Redesigning a minibinder against a BON domain-containing protein

The target was a BON domain-containing protein from the Parcubacteria group.

Target sequence: MPQESQLADKIIRDQELIIGPVAWEQAQKVTGLRINIQSHEVDIEGDARDVLERLVAQYEKLFGKASREVCRDAVRPLLSQVPESDVPAVLR

Starting binder sequence: MSLEEKAERYLRKAIKKLLRILKRAGFSDKEIKEELEKWLKIAEKRANENGVNFKEVLKKVLQ

A model of the two together, with the target as the first chain:
Amino acid sequence: MPQESQLADKIIRDQELIIGPVAWEQAQKVTGLRINIQSHEVDIEGDARDVLERLVAQYEKLFGKASREVCRDAVRPLLSQVPESDVPAVLR
Amino acid sequence: MSLEEKAERYLRKAIKKLLRILKRAGFSDKEIKEELEKWLKIAEKRANENGVNFKEVLKKVLQ
């Protein structure tokens, strides 16, 4: 799995621990994020920074500042492994 | 395990993780309460949709 797709995967899985299956339903609404619901495989198509930013915004619409913090916590251990150009400011 | 027992375990884990994240992020006790209340509304909606007695499960979690 590409490093930027790992960020999206980790975000969705950590959100699922908090808000349940709706985490996957919300992720499916993000243009550029391709999800296989059965395998939970996640791929980013296009600009990773933009797609990840929109994924965070999707969860923030649902649950506010807490969802943003869940996203930030999710990616924290992975940020050193991903180029800065792929990481939106909201996740730094 | 019963549906209610599964819901109880889920709520305990979710609340614990959310509290840890918000505390690490520097949220005040007031801010944490506000965010938890928002989360509880979402959890109640899901419980009702799945036929789980949310009041009873939440009571056990909070004791």
């Amino acid at each position: 799995m590409p490093q930027e797709s790992q960020l999206a995967d980790k975000i969705i899985r950590d959100q699922e621990l908090i808000i349940g299956p709706v985490a996957w339903e919300q992720a499916q609404k993000v243009t550029g994020l391709r999800i296989n619901i059965q395998s939970h495989e996640v791929d980013i198509e296009g600009d990773a920074r933009d797609v990840l930013e929109r994924l965070v915004a999707q969860y923030e619409k649902l649950f506010g500042k807490a969802s943003r913090e869940v996203c930030r916590d999710a990616v924290r251990p992975l940020l050193s492994q991903v180029p800065e150009s792929d990481v939106p400011a909201v996740l730094r | 395990m019963s549906l209610e027992e599964k819901a109880e375990r889920y709520l305990r884990k979710a609340i614990k993780k959310l509290l840890r994240i918000l505390k690490r992020a520097g949220f005040s006790d007031k801010e944490i309460k506000e965010e938890l209340e928002k989360w509880l509304k979402i959890a109640e909606k899901r419980a009702n949709e799945n036929g789980v007695n949310f009041k009873e499960v939440l009571k056990k979690v909070l004791q």

Nothing was measured in a lab: every structure and every outcome here was a computational prediction.

The first step was Trp39→Leu, in the binder's second helix. The tryptophan had rested against the target's Ile18 and Phe63 and made a hydrogen bond to the backbone of Ile18. The prediction was an improvement on the starting design, and the variant became the reference, the best design so far and the base for further replacements. Leucine kept both nonpolar contacts without the hydrogen bond. Elsewhere on the binder, Tyr10 and Ala14 settled against target Ile18 and Lys38 reached target Phe63, while Arg46 lost its hold on target Ile19. A smaller hydrophobic side chain may have let the surrounding residues fit this patch more closely.

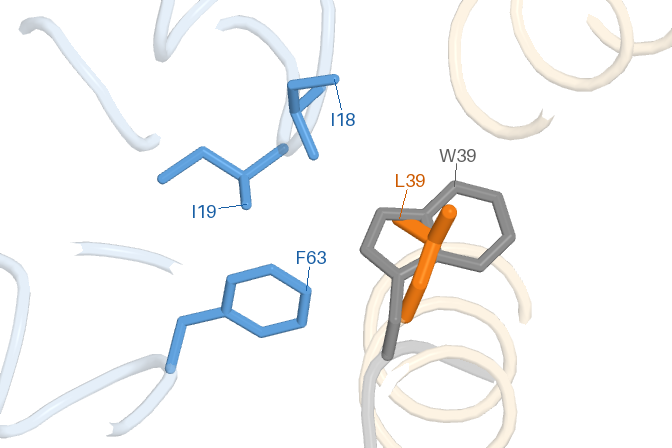
Trp39→Leu beside target Ile18, Ile19 and Phe63, with the old side chain in gray, the new one in orange and the target's residues in blue. Here and below, any dashes link polar atoms that lie close in one sampled model; a bond that most other predictions lack is treated as absent in the text.

Next came Glu35→Asp/Leu39→Gly, both in the second helix. Glu35 had touched target Ala66, and Leu39 had lain against target Ile18 and Phe63. With this pair in place, the binder was predicted to hold the target far more loosely, and the reference stayed. Asp35 met target Phe63 and Gly64 and hydrogen bonded to the backbone of Lys65, but Gly39 only grazed target Ile19 and Phe63. The binder's Tyr10 and Lys17 no longer packed against target Ile18, and its Leu18 left Phe63. Removing a side chain from a hydrophobic contact was a plausible cause, though the aspartate could have contributed.

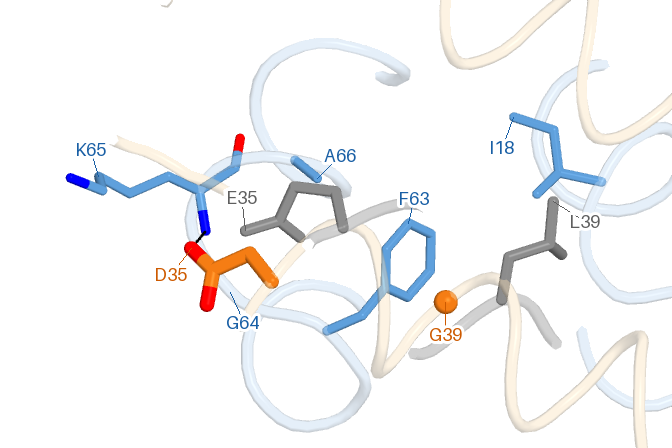
Glu35→Asp/Leu39→Gly with target Ile18, Phe63, Gly64, Lys65 and Ala66.

Glu44→Lys/Glu49→Lys reversed two charges on the binder's second helix, at positions with no lasting contact with the target. The variant was expected to bind about as tightly as the reference and was not kept. Neither lysine found a partner on the target, which probably explained why so large a change in charge mattered so little.

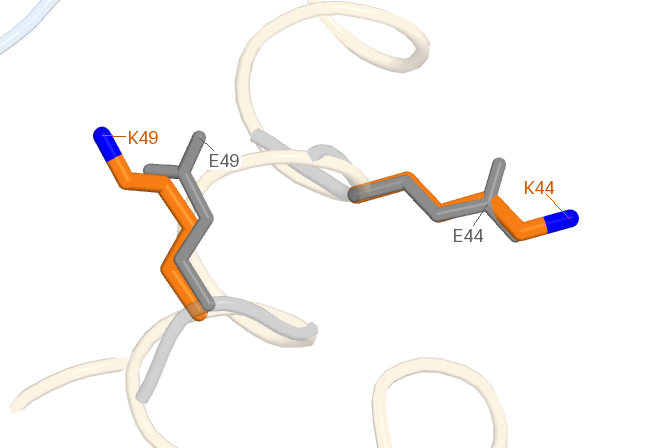
Glu44→Lys/Glu49→Lys, with no target residue near enough to draw.

Lys6→Glu made the opposite charge swap in the binder's first helix, where the lysine had stood clear of the target. The computed result was essentially no change, and the reference was retained. The glutamate also stayed out of the interface.

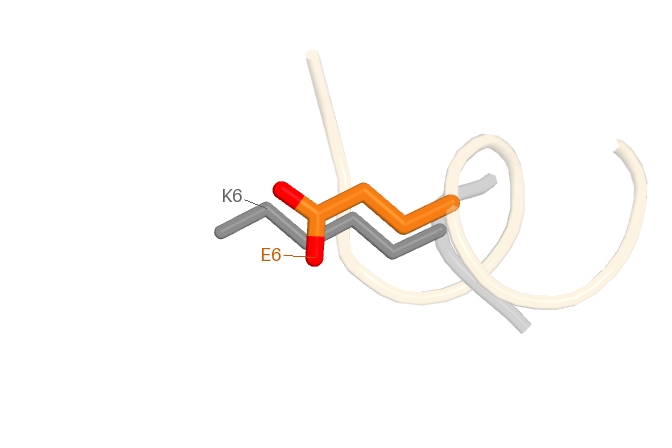
Lys6→Glu, with no target residue within drawing range.

The following step spanned both helices with Tyr10→Ile/Ala14→Glu/Ile42→Gln/Arg46→Val. In the reference, Tyr10 and Ala14 had touched target Ile18, the tyrosine also hydrogen bonding to its backbone. Ile42 had sat against target Ile19 and Phe63, and Arg46 against target Pro21. Once these replacements were made, modelled binding was much looser, and they were discarded.

Ile10 had no stable contact, and Glu14 lay against target Leu17. Gln42 touched target Phe63 and bonded to the backbone of Leu62, while Val46 met target Val22 and Leu62. The binder's Glu35 and Leu39 picked up contacts, but its Lys17 lost target Leu17 and a salt bridge to Asp14. Losing the tyrosine and bringing polar groups to a nonpolar surface could both have hurt, but no single replacement could be blamed.

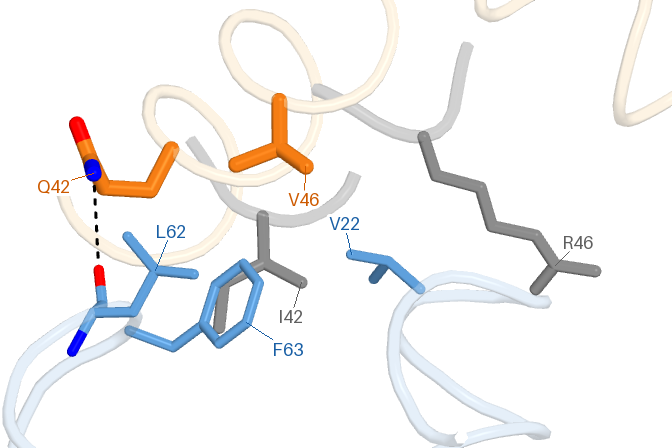
Ile42→Gln/Arg46→Val with target Val22, Leu62 and Phe63, the old binder overlaid on the new pose.

Leu39→Met/Glu49→Lys changed the binder leucine that lay against target Ile18 and Phe63, along with a glutamate outside the interface. One would have expected this variant to bind about as tightly as the reference, which stayed in place. Methionine touched the same target residues, and Lys49 made no steady contact. A flexible nonpolar chain of similar size seemed able to stand in for leucine.

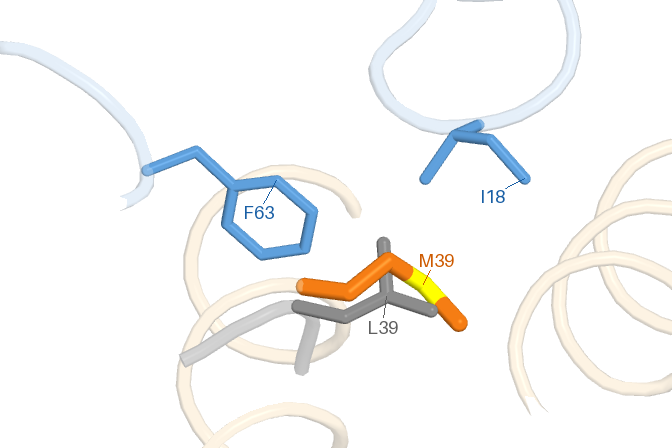
Leu39→Met beside target Ile18 and Phe63.

Leu3→Lys/Leu36→Met replaced a leucine in each binder helix, neither in regular contact with the target. The prediction was a large regression from the reference, and the pair was dropped. The new side chains did not engage the target either, yet the binder's Tyr10 and Ala14 both came away from target Ile18, and the tyrosine's hydrogen bond moved to the backbone of target Leu17. Direct contacts at the replaced positions could not explain this. A change in the binder's own packing may have shifted how it sat.

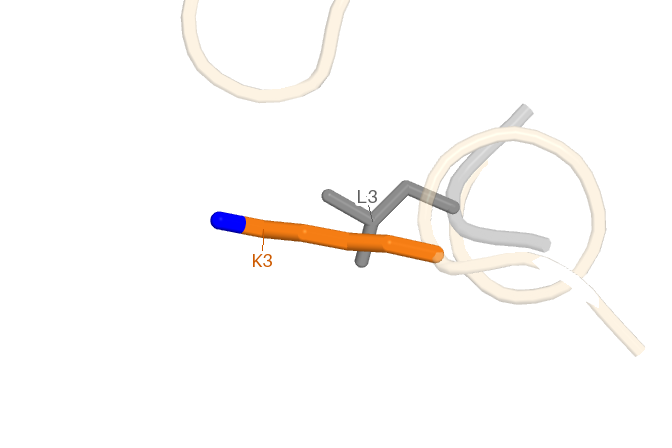
Leu3→Lys, with the old binder overlaid on the new pose and no target residue close enough to show.

Glu49→Lys was then tried alone, at a second-helix position that had not engaged the target. With the lysine in place, the binder was predicted to bind as before, and the replacement was left out. Lys49 again had no target partner, in keeping with both earlier steps that included it.

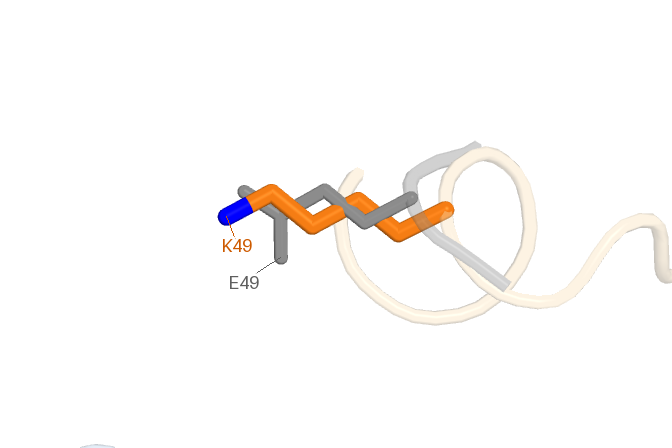
Glu49→Lys, with no target residue near enough to appear.

Lys38→Gly removed a second-helix side chain that had leaned on target Phe63. The expectation was binding about as tight as that of the reference, which was kept. Glycine only brushed the ring, so the lysine's contact had apparently been dispensable, perhaps because the binder's Leu18, Leu39 and Ile42 also covered Phe63.

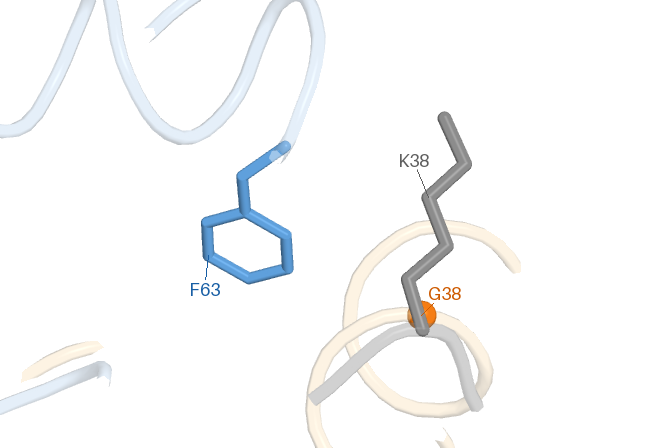
Lys38→Gly beside target Phe63.

Ala25→Arg put a long, positive side chain near the end of the first helix, where alanine had sat against target Glu69. This was a predicted regression from the reference, and alanine stayed. The arginine kept the contact and formed a salt bridge with Glu69, but it also came close to the target's Arg72. Repulsion between the like charges, or the cost of fitting a bulky residue there, may have outweighed the new ion pair.

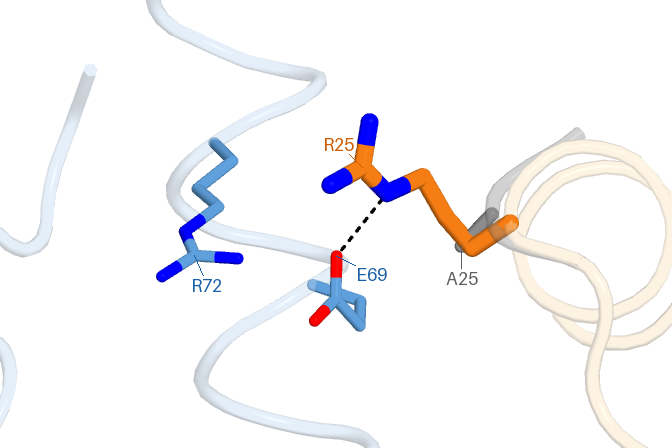
Ala25→Arg with target Glu69 and Arg72.

Ala7→Met/Leu39→Met combined a first-helix position that had made no steady target contact with the leucine facing target Ile18 and Phe63. Carrying both methionines, the binder was predicted to bind more tightly, and it became the new reference. Met39 kept the leucine's partners, Met7 stayed off the target, and the binder's Ile42 traded target Phe63 for Leu62. Because Leu39→Met had made no difference in its earlier pairing, the gain probably depended on Met7, alone or together with Met39. The contacts did not show how, though better packing within the binder was one possibility.

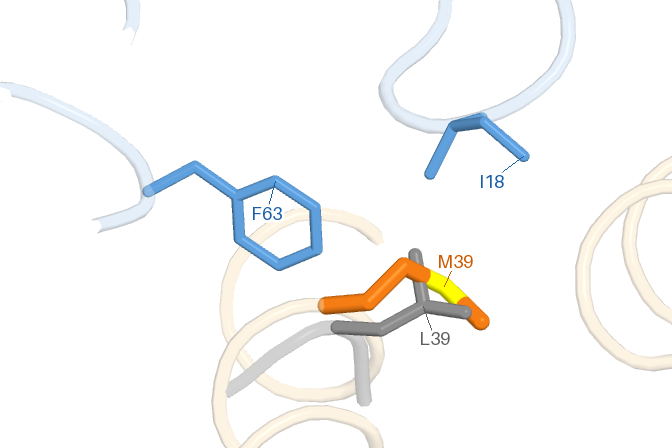
Leu39→Met with target Ile18 and Phe63.

The next step was Leu3→Lys/Lys13→Asn/Lys38→Gly/Arg46→Tyr. In the first helix, Leu3 and Lys13 had made no lasting contact. In the second, Lys38 had touched target Phe63 and Arg46 target Pro21. The variant was expected to bind more tightly than the reference and took its place, with all four replacements carried forward.

Tyr46 lay across target Gly20 and Pro21, and the binder's Ile42 regained Phe63. Gly38 hardly reached that ring, while Lys3 and Asn13 stayed out of the interface. Aromatic rings often sit well against proline and the exposed backbone of glycine, so the tyrosine was a reasonable candidate for the gain, but this step did not isolate it. The result also showed that Lys3 could be tolerated, suggesting that the earlier loss with Leu3→Lys/Leu36→Met had involved Met36 or that particular combination.

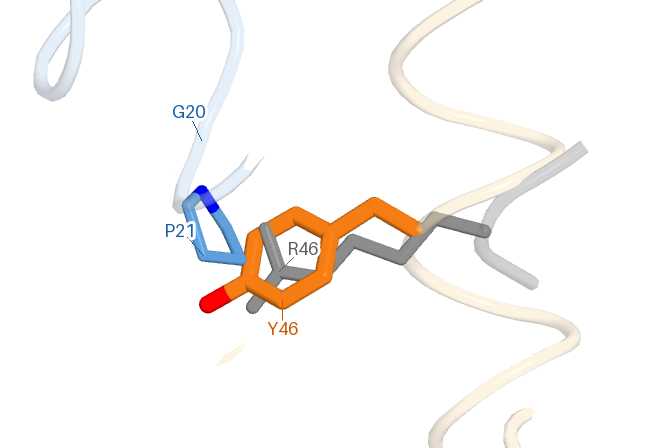
Arg46→Tyr beside target Gly20 and Pro21.

Arg24→Glu/Glu37→Asn/Tyr46→Arg/Ala47→Ile followed. The binder's Arg24, in the first helix, had rested against target Arg76 despite their shared charge. Tyr46 had covered target Gly20 and Pro21, and Glu37 and Ala47 had no regular partners. The prediction showed no real change from the reference, so none of these was kept. Glu24 left Arg76 but ended up near target Asp73, exchanging one like-charge neighbor for another. Arg46 reached both Gly20 and Pro21, and Asn37 and Ile47 stayed off the target. Unless opposing effects had cancelled, tyrosine was not essential at position 46, which weakened the case for crediting it with the previous gain.

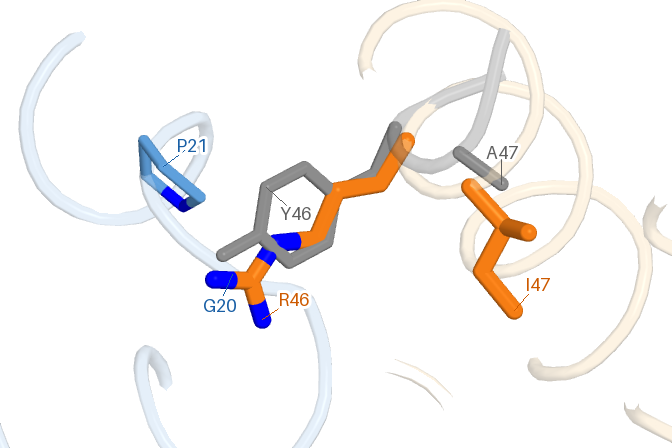
Tyr46→Arg/Ala47→Ile with target Gly20 and Pro21.

Glu8→Ile swapped a charged first-helix residue, which had no steady target contact, for a hydrophobic one. After the swap, modelled binding was much as before, and the reference kept its glutamate. The isoleucine did not engage the target, so its nonpolar surface presumably had nothing to add there.

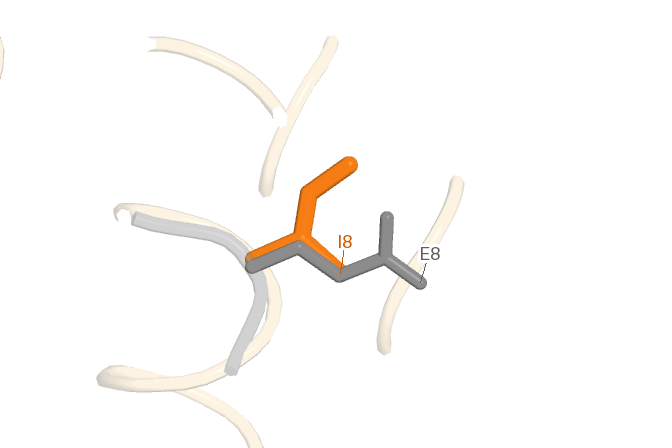
Glu8→Ile, with no target residue close enough to draw.

Gly38→Ser added a small polar side chain in the second helix, where glycine had only skimmed target Phe63. One would have expected about the same binding as with the reference, and glycine was retained. Serine made equally little contact with the ring. Lysine, glycine and serine had now all been tolerated here, suggesting a position at the rim of the interface.

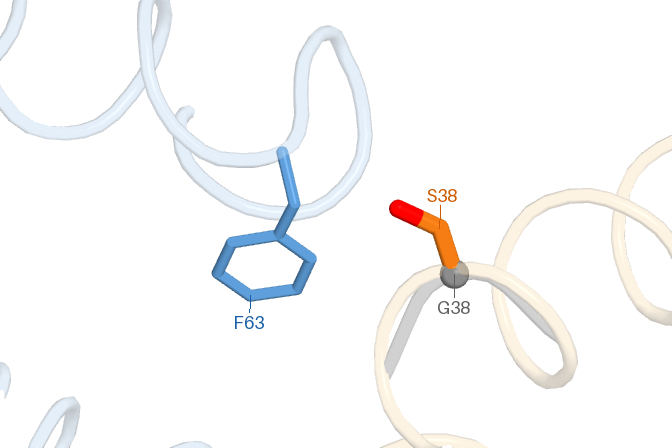
Gly38→Ser beside target Phe63.

Lys17→Leu altered a first-helix residue that had stretched along the target's Asp14, Leu17 and Ile18 and formed a salt bridge with Asp14. The computed outcome was no appreciable change, and the reference stood. The new leucine kept the contacts with target Leu17 and Ile18 but lost Asp14, and the salt bridge from binder Arg20 to target Asp73 also disappeared. Those ion pairs may have contributed little, or leucine's nonpolar packing may have made up for them.

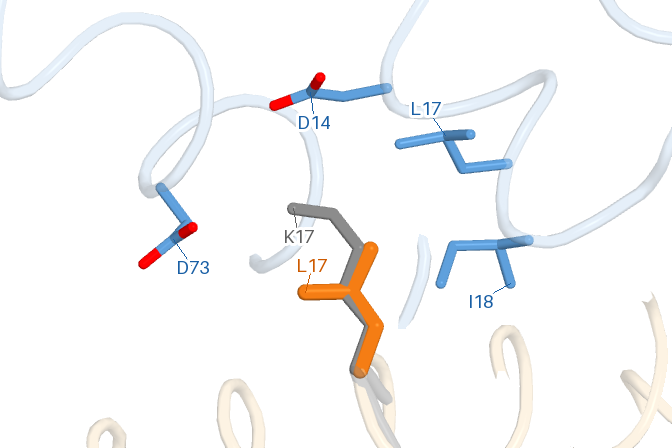
Binder Lys17→Leu with target Asp14, Leu17, Ile18 and Asp73.

Glu35→Asp/Met39→Lys returned to the second helix, where Glu35 had touched target Ala66 and Met39 had lain against target Ile18 and Phe63. With these replacements, the binder was predicted to bind far more loosely, and they were rejected. Asp35 still met Ala66, while Lys39 touched target Ile18 and Ile19 but no longer Phe63. The binder's Ile42 lost target Ile19 and Leu62, and its Leu22 lost Glu69, although its Phe27 gained Ala66. A charge in the hydrophobic patch was a likely cause, since burying one means stripping away its water. Still, Glu35→Asp had accompanied both large losses involving position 39 and was never tested alone.

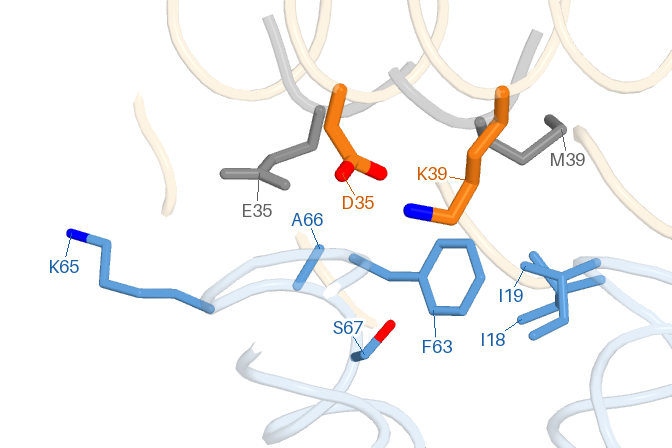
Glu35→Asp/Met39→Lys with target Ile18, Ile19, Phe63, Lys65, Ala66 and Ser67.

Ile42→Arg replaced the second-helix isoleucine that had nestled among target Ile19, Leu62 and Phe63. The variant was expected to bind much more weakly than the reference and was set aside. Arginine kept only Phe63. The binder's Tyr46 came off target Gly20 and Pro21, and again its Leu22 lost Glu69 while its Phe27 gained Ala66. As a lone replacement, this gave the clearest sign that a long, charged side chain suited the patch poorly. It also agreed with the earlier loss in a step that included polar Gln42.

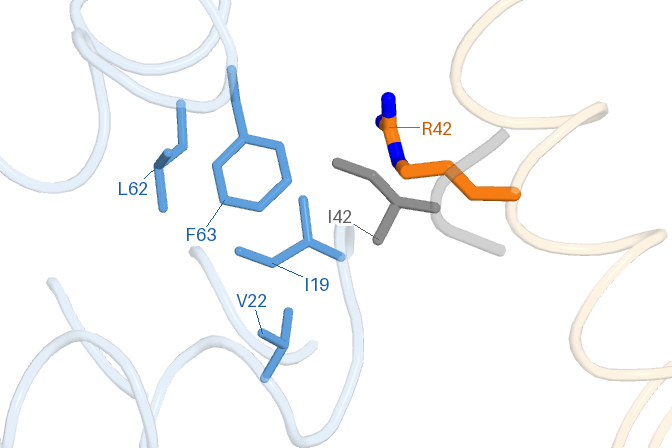
Ile42→Arg with target Ile19, Val22, Leu62 and Phe63.

The best design overall was therefore the reference established by Leu3→Lys/Lys13→Asn/Lys38→Gly/Arg46→Tyr. It differed from the start by Leu3→Lys/Ala7→Met/Lys13→Asn/Lys38→Gly/Trp39→Met/Arg46→Tyr. It was predicted to bind far better than the starting design, and its interface was modelled with confidence.

Final binder sequence: MSKEEKMERYLRNAIKKLLRILKRAGFSDKEIKEELEGMLKIAEKYANENGVNFKEVLKKVLQ

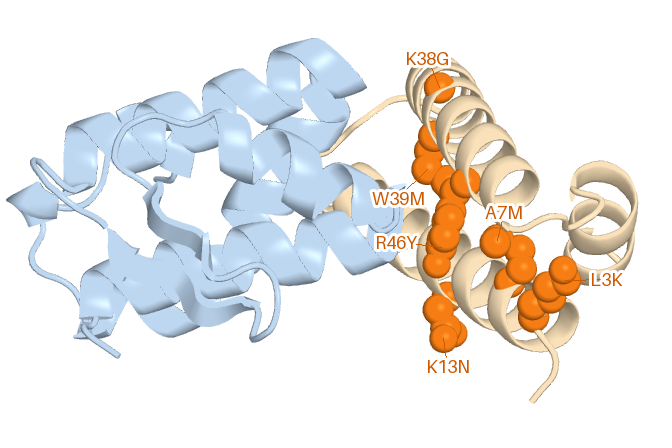
The whole final complex, with the target in pale blue, the binder in pale orange and the side chains that differ from the start as orange spheres.

Taken together, the predictions favored a binder that covered the target's hydrophobic patch of Ile18, Ile19, Leu62 and Phe63 with medium-sized nonpolar side chains. That meant leucine or methionine in preference to tryptophan at binder position 39, and isoleucine at 42, with binder Leu18 alongside. The binder's Tyr10 and Ala14 sat against target Ile18, and several large losses coincided with the tyrosine slipping from it. At the edges there was more freedom: binder position 46 accepted tyrosine or arginine against target Gly20 and Pro21, position 17 lysine or leucine, and position 38 lysine, glycine or serine.

Along the target helix running from Lys65 to Arg76, the best design used nonpolar Ile21, Leu22 and Phe27, none of which was varied, and kept Glu35 against target Ala66. The predictions preferred a small alanine to arginine at binder position 25, near target Arg72. They argued against arginine at 42 and, less cleanly, against glycine or lysine at 39 paired with aspartate at 35. Charge reversals away from the interface made little difference, although some replacements of nonpolar residues there appeared to matter indirectly. Above all, the predictions favored keeping the hydrophobic patch snugly covered over adding or preserving a salt bridge.